Student: The target is a GYD domain-containing protein from Amycolatopsis, and its site mixes exposed aromatic and aliphatic side chains with charged groups and open backbone. How can a binder cover the greasy parts while satisfying the polar ones?

Target sequence: MAMRLQLTAGLEVLESWAETASQAERNVVYEALFAVGDGSAFLVYDIFGDPRDPGHFIVMVKAGLAMKVMVRRADSAFEIRYVGTVEDGVDTAAAAQETASPE

Starting 90-residue minibinder: LSGLSKEQKKAYFNHERKRASYPKQEKKILKELKKKAKKSIKPAKPWTKKQIEAFIDDLEFVLENTENMPDMFKEYLKNLIKLLKELAAQ

Computed backbone of the complex, before any changes:
């Protein structure tokens, strides 16, 4: 069966972020989303798994700007979970390391 | 393209233009693949084997369920998965 990875139900997250984003930030995030949709993002971007959230990928769009997408297995689609800075809402391995090693 | 904003259409065409150039870069990108596989599970504390296997399962799902993915991208994903399996075996 033809199944496609495409931008889906996370548009509200994207639109909410876009309201305060610069034009430059919007442009690079939109390009990255199209790359996610056709599979090229795995070749072109640094993509991290999230060890605390199976099924979620963290896509490093550029320095200081990331997005988190979830694989929706039921309909073979990506859902945008977050767009923004790593420190503001993307719980990364680096952030977890900082909190898990207070010593 | 209908339903996309002007900005989104511009980004779409920019992406398509860049995508057309990627075959010229394939050898360079594939040479760096091992480093990218290690980056994909960094930078926090070491992932457990179970966490790496869950990530592999997600990548395999994407590979198996994306129809019409260009062969170059499929090969990249297969190689990434292979390298992650090697990391999990350590």
């Amino acid at each position: 069966m033809a199944m496609r990875l495409q931008l889906t139900a996370g548009l509200e997250v994207l639109e909410s972020w876009a309201e305060t984003a610069s034009q430059a930030e919007r442009n690079v995030v939109y390009e990255a989303l199209f790359a996610v949709g056709d599979g090229s993002a795995f070749l072109v971007y640094d993509i991290f798994g999230d060890p605390r959230d199976p099924g979620h990928f963290i896509v490093m769009v550029k320095a200081g700007l990331a997005m988190k997408v979830m694989v929706r297995r039921a309909d073979s689609a990506f859902e945008i979970r977050y767009v923004g800075t790593v420190e503001d809402g993307v719980d990364t391995a680096a952030a977890a390391q900082e909190t898990a090693s207070p010593e | 393209l209908s339903g996309l904003s002007k900005e989104q259409k511009k980004a779409y065409f920019n992406h398509e233009r860049k995508r057309a150039s990627y075959p010229k870069q394939e050898k360079k990108i594939l040479k760096e693949l091992k480093k990218k596989a290690k980056k994909s599970i960094k930078p926090a504390k070491p992932w457990t084997k179970k966490q790496i296997e869950a990530f592999i399962d997600d990548l395999e799902f994407v590979l198996e369920n994306t129809e019409n993915m260009p062969d170059m991208f499929k090969e990249y994903l297969k190689n990434l998965i292979k390298l992650l399996k090697e990391l999990a075996a350590q």

Tutor: The binder's long first helix runs from the target's helical region to a strand, while its second and third helices cover a hydrophobic patch around target Phe42 and Phe57. All structures and binding effects here come from computational prediction, not from experiment. Each step mutates the parent, meaning the best design so far.

Student: Take lysine 39 to leucine. This lysine, in the binder's first helix, forms a salt bridge with target Asp46 and rests against Phe48.

Tutor: Predicted binding is weaker, so the lysine stays. The variant has no reliable placement on the target. Leucine could plausibly cover the aromatic ring, but it offers nothing to the carboxylate.

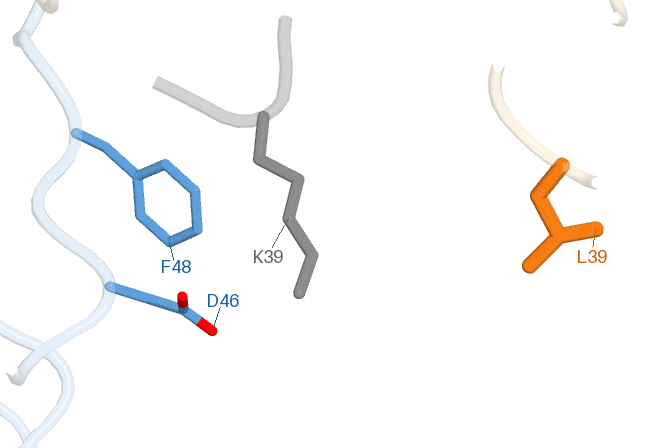
Lysine 39 to leucine on the parent's pose, with the old side chain gray, the new one orange, and target Asp46 and Phe48 blue. Only one of the repeated predictions is pictured each time, with dashes for its possible hydrogen bonds; only those that persist from model to model count as bonds in the text.

Student: What about tryptophan 47 to proline? It sits in the loop after the binder's first helix, against target Gly49 and Pro51.

Tutor: That is predicted to destabilize the complex greatly, and it is dropped. No clear binding arrangement emerges. Proline removes a broad ring surface and restricts the backbone, and either could be responsible.

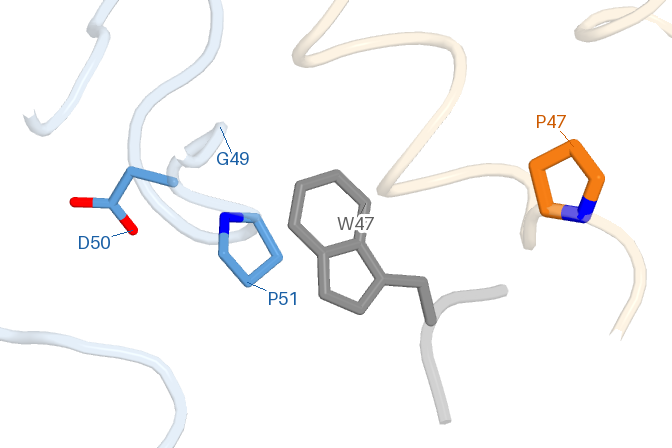
Tryptophan 47 to proline on the parent's pose, beside target Gly49, Asp50 and Pro51.

Student: Near the end of the first helix, binder Ala44 only grazes target Gln97. How does alanine 44 to lysine fare?

Tutor: It scores below the parent, which is retained. The lysine finds no consistent partner on the target, and the contacts do not explain the decline.

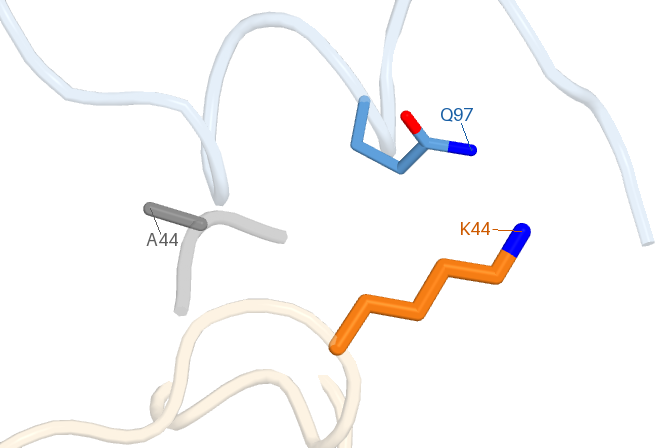
Alanine 44 to lysine, near target Gln97.

Student: Its neighbor Pro43 also just brushes target Gln97. What happens with proline 43 to lysine?

Tutor: This variant is predicted to bind better and becomes the parent. Lys43 lies against target Phe48, probably using the hydrocarbon part of its side chain, and removing proline may also relax the helix. Elsewhere, binder Asn65 gains a backbone-to-backbone hydrogen bond with target Met3, while binder Tyr76 loses contact with target Leu43.

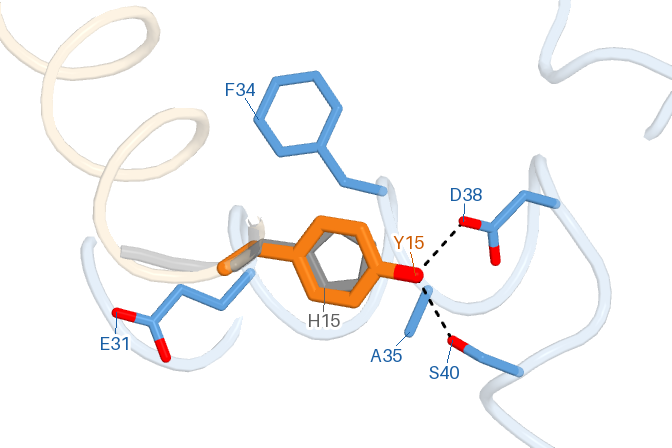
Histidine 15 to tyrosine, the mutation discussed next, among target Glu31, Phe34, Ala35 and Asp38.

Student: Return to the step just before that proline mutation, when the starting design is still the parent: histidine 15 to tyrosine. This first-helix histidine touches target Phe34 and Ala35 and hydrogen bonds to Asp38.

Tutor: The mutation is expected to reduce affinity and is not kept. Its bound position is uncertain. Tyrosine is still aromatic, but its hydroxyl may reach too far to reproduce the histidine's hydrogen bond.

Student: And the step between those two, lysine 36 to tyrosine? In the starting design, this first-helix lysine hydrogen bonds to the backbone of target Leu43 and Tyr45.

Tutor: Predicted binding is much weaker, so Lys36 remains. The variant cannot be placed with confidence. A flexible chain ending in an amine can reach backbone carbonyls in a way that a rigid ring probably cannot.

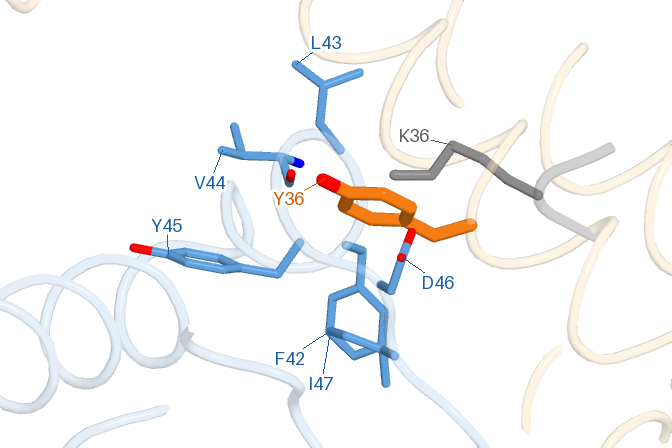
Lysine 36 to tyrosine on the parent's pose, beside target Leu43, Val44 and Tyr45.

Student: Which design is the parent once proline 43 to lysine follows those steps?

Tutor: The starting design with Lys43 as its only mutation.

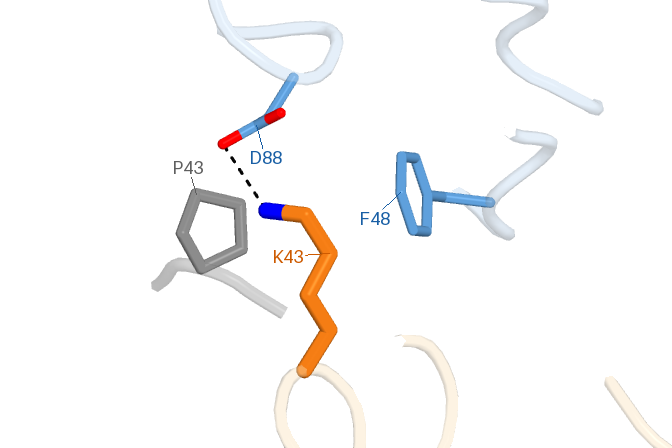
Proline 43 to lysine, with target Phe48 and Asp88.

Student: Binder Ala11, early in the first helix, nestles against target Tyr30, Glu31 and Phe34. What does alanine 11 to phenylalanine do?

Tutor: It is predicted to bind worse, and alanine stays. The ring keeps those neighbors and adds target Asn27. Binder Glu7 gains a hydrogen bond to target Gln23 but stops packing against Arg26, and binder His15 gains packing against target Asp38. Binder Asn14 loses its hydrogen bond and packing with target Glu31, suggesting that the bulk displaces the helix.

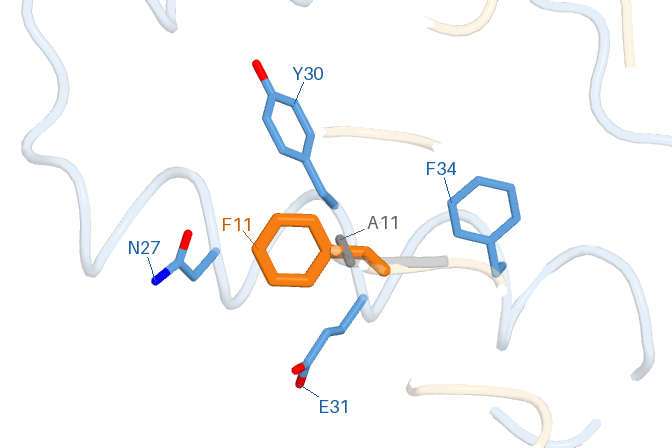
Alanine 11 to phenylalanine, among target Asn27, Tyr30, Glu31 and Phe34.

Student: In the current parent, first-helix Ser40 makes only glancing contact with target Ile47 and Phe48. What about serine 40 to asparagine?

Tutor: This is predicted to stabilize the complex, and Asn40 joins Lys43 in the parent. It hydrogen bonds to the backbone of target Ile47 and leans on Phe48. The longer amide side chain seems to span a gap to the strand that serine leaves open.

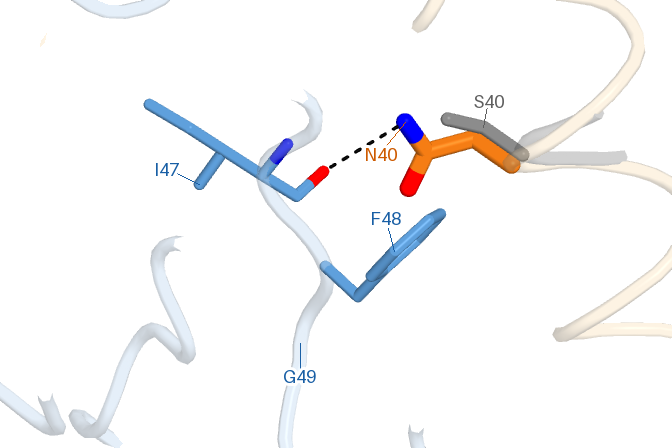
Serine 40 to asparagine, beside target Ile47, Phe48 and Gly49.

Student: In the second helix, binder Phe61 sits among target Met3, Val71, Arg73 and Ser76. How does phenylalanine 61 to aspartate do?

Tutor: It scores far below the parent and is set aside, with no dependable bound structure. Although aspartate might pair with the arginine, it probably cannot make up for the lost hydrophobic cover of the methionine and valine.

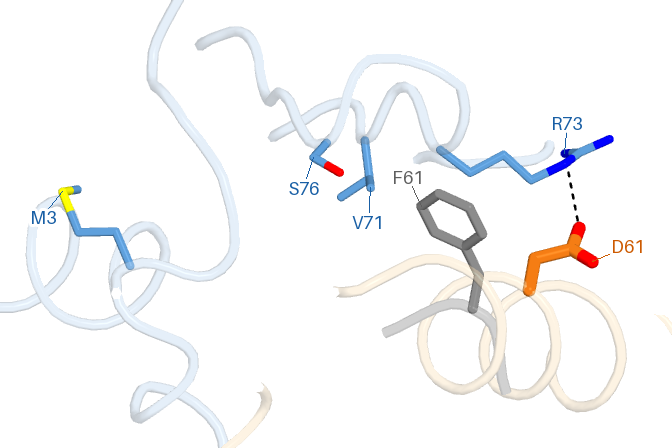
Phenylalanine 61 to aspartate, among target Met3, Val71, Arg73 and Ser76.

Student: With the same neighbors, what about phenylalanine 61 to leucine?

Tutor: Predicted binding is far weaker, so the parent stands. The docking is again unresolved. Leucine is nonpolar, which suggests that hydrophobicity alone is insufficient here.

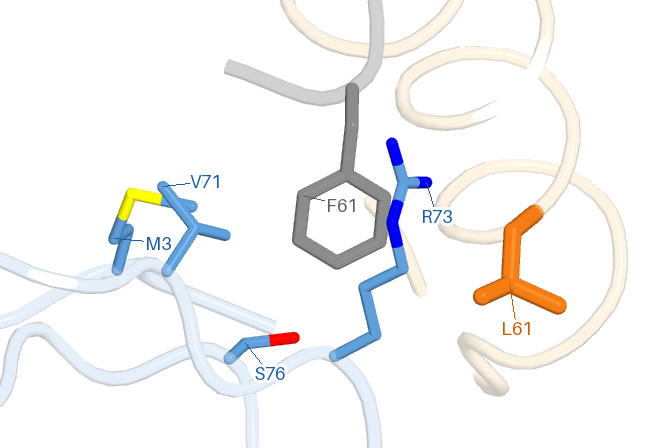
Phenylalanine 61 to leucine on the parent's pose, with target Met3, Val71, Arg73 and Ser76.

Student: And phenylalanine 61 to isoleucine, in that same pocket?

Tutor: It is expected to reduce affinity sharply and is discarded. No trustworthy arrangement appears. Like leucine, isoleucine lacks the ring's reach and flat face, and its branch near the backbone may suit the helix less well.

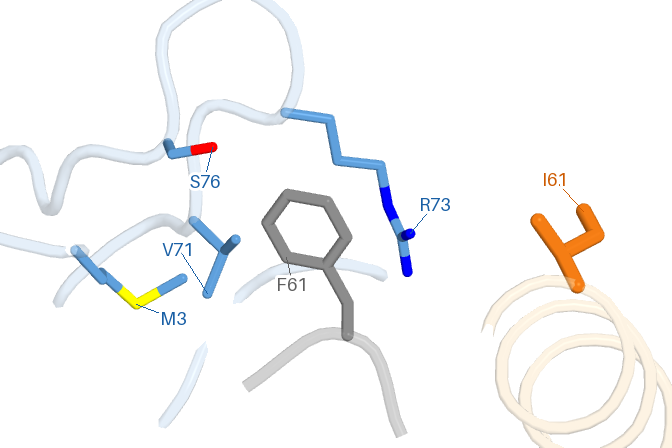
Phenylalanine 61 to isoleucine on the parent's pose, with target Met3, Val71, Arg73 and Ser76.

Student: What does phenylalanine 61 to tryptophan give against those residues?

Tutor: That variant is predicted to bind much worse, leaving Phe61 in place. Its contacts cannot be assigned reliably, but the double ring may be too large. Together, these substitutions suggest a pocket that selects for phenylalanine's size and shape.

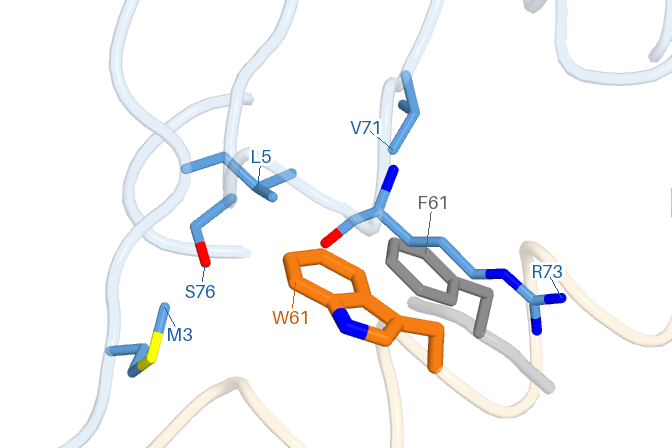
Phenylalanine 61 to tryptophan, among target Met3, Leu5, Val71, Arg73 and Ser76.

Student: Consider alanine 11 to tyrosine, back where the binder meets target Tyr30, Glu31 and Phe34.

Tutor: It scores below the parent and is not carried forward. Tyr11 hydrogen bonds to target Gln23 and contacts Asn27 and Tyr30, but gives up Glu31 and Phe34. Binder His15 gains packing against target Asp38, while binder Glu7 loses it against target Tyr30. As with phenylalanine, a large ring probably disturbs the close fit that alanine allows.

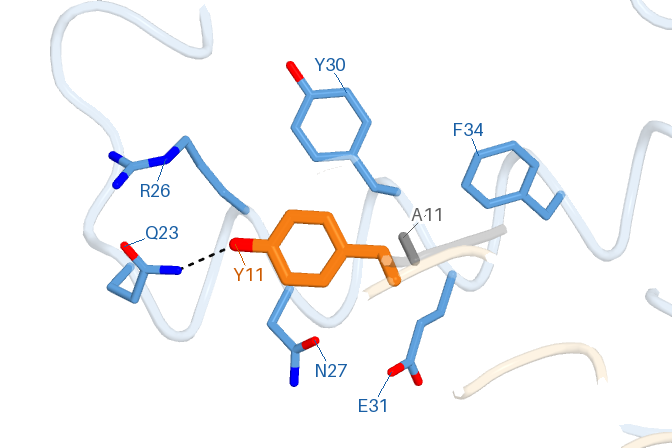
Alanine 11 to tyrosine, with target Gln23, Asn27, Tyr30, Glu31 and Phe34.

Student: Binder Leu59, in the second helix, touches target Phe42 and Phe57. What follows from leucine 59 to arginine?

Tutor: The mutation is predicted to destabilize the complex severely, so leucine stays. No convincing bound model results. The likely cost is burying a charge in an aromatic patch without an acidic partner.

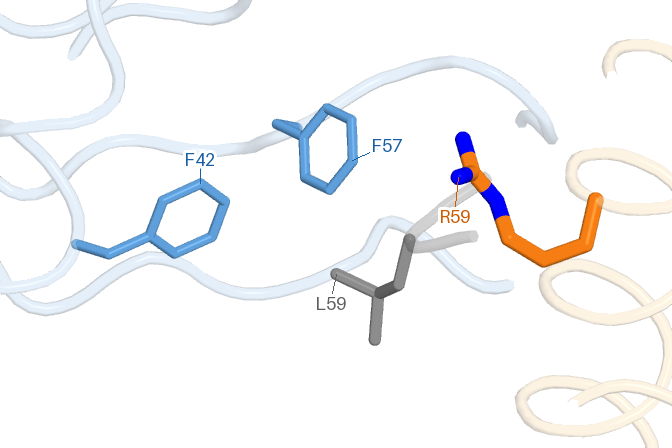
Leucine 59 to arginine on the parent's pose, beside target Phe42 and Phe57.

Student: And leucine 59 to lysine, against the same rings?

Tutor: Predicted binding is much weaker here too, and the parent is unchanged. The placement is uncertain, but both results fit a position where a charged group pays heavily for leaving water.

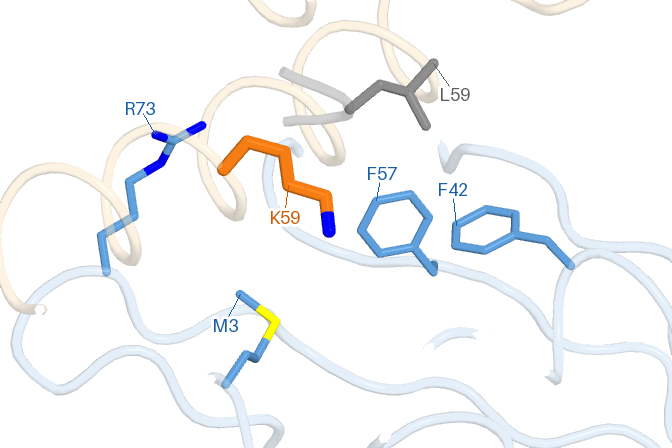
Leucine 59 to lysine on the parent's pose, with target Met3, Phe42, Phe57 and Arg73.

Student: In the third helix, binder Phe73 rests on target Ser40 and Leu43. What about phenylalanine 73 to alanine?

Tutor: It is expected to enhance affinity greatly, and this variant becomes the parent. Ala73 keeps only the contact with target Leu43. Meanwhile, binder Arg19 gains a hydrogen bond to the backbone of target Asp38, binder Val62 reaches target Phe78, and binder Met69 meets target Gly39. Removing the ring may let the surrounding surfaces settle closer together.

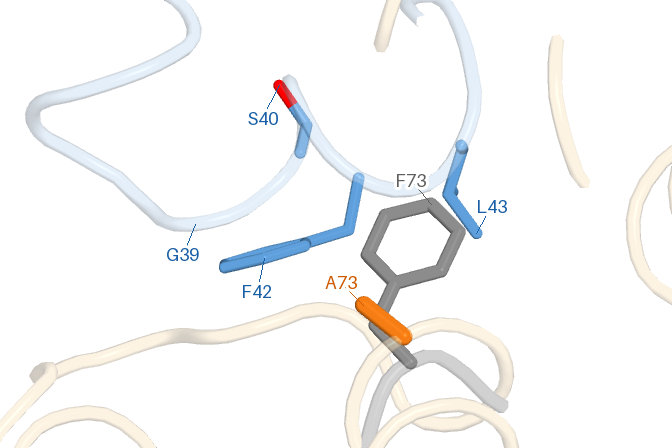
Phenylalanine 73 to alanine, beside target Gly39, Ser40, Phe42 and Leu43.

Student: Binder Glu16, in the first helix, lies near target Asp38, which is also negative. How does glutamate 16 to lysine fare?

Tutor: Predicted binding is essentially unchanged, so the parent keeps glutamate. Lys16 does form a salt bridge with target Asp38. It may add little because binder His15 and Arg19 already engage that residue.

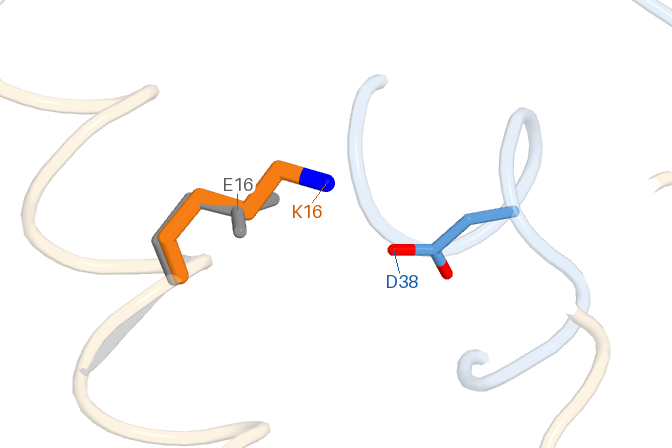
Glutamate 16 to lysine, beside target Asp38.

Student: Which design comes out best overall?

Tutor: The one combining proline 43 to lysine, serine 40 to asparagine and phenylalanine 73 to alanine. It is predicted to bind far better than the start, and its interface is modelled with confidence.

Its sequence: LSGLSKEQKKAYFNHERKRASYPKQEKKILKELKKKAKKNIKKAKPWTKKQIEAFIDDLEFVLENTENMPDMAKEYLKNLIKLLKELAAQ

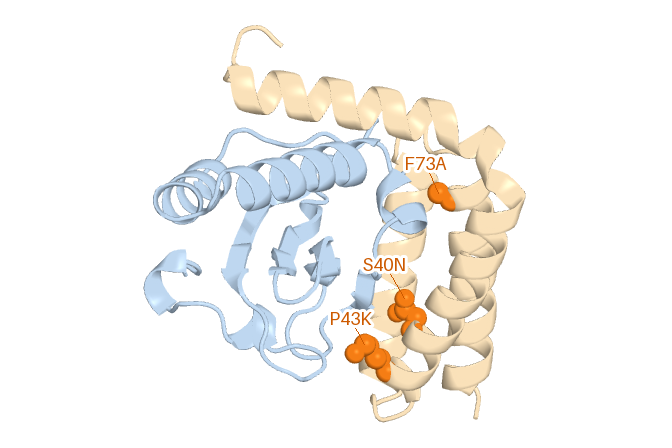
The whole final complex, with the target pale blue, the binder pale orange, and side chains that differ from the start as orange spheres.

Student: So what does this target want from a binder?

Tutor: Along the target's stretch from Leu43 to Pro51, the predictions favor side chains that combine reach with polar ends. Binder Lys39 pairs with target Asp46, binder Asn40 bonds to the strand backbone, and both join binder Lys43 around target Phe48. Binder Lys36, which now lies against target Val44 and Tyr45, is preferred over tyrosine, and the broad ring of binder Trp47 covers target Gly49 and Pro51.

Over the hydrophobic patch, they favor an uncharged leucine at binder position 59, phenylalanine specifically at 61, and a small alanine at 73. Against the target's helical region, they favor alanine at binder position 11 and histidine at 15. They argue against bulky rings at 11 and 73, positive charge at 59, proline at 47, and replacing the polar side chains at 15, 36 or 39 with greasier ones. An added contact appears to help only when the surrounding interface still fits.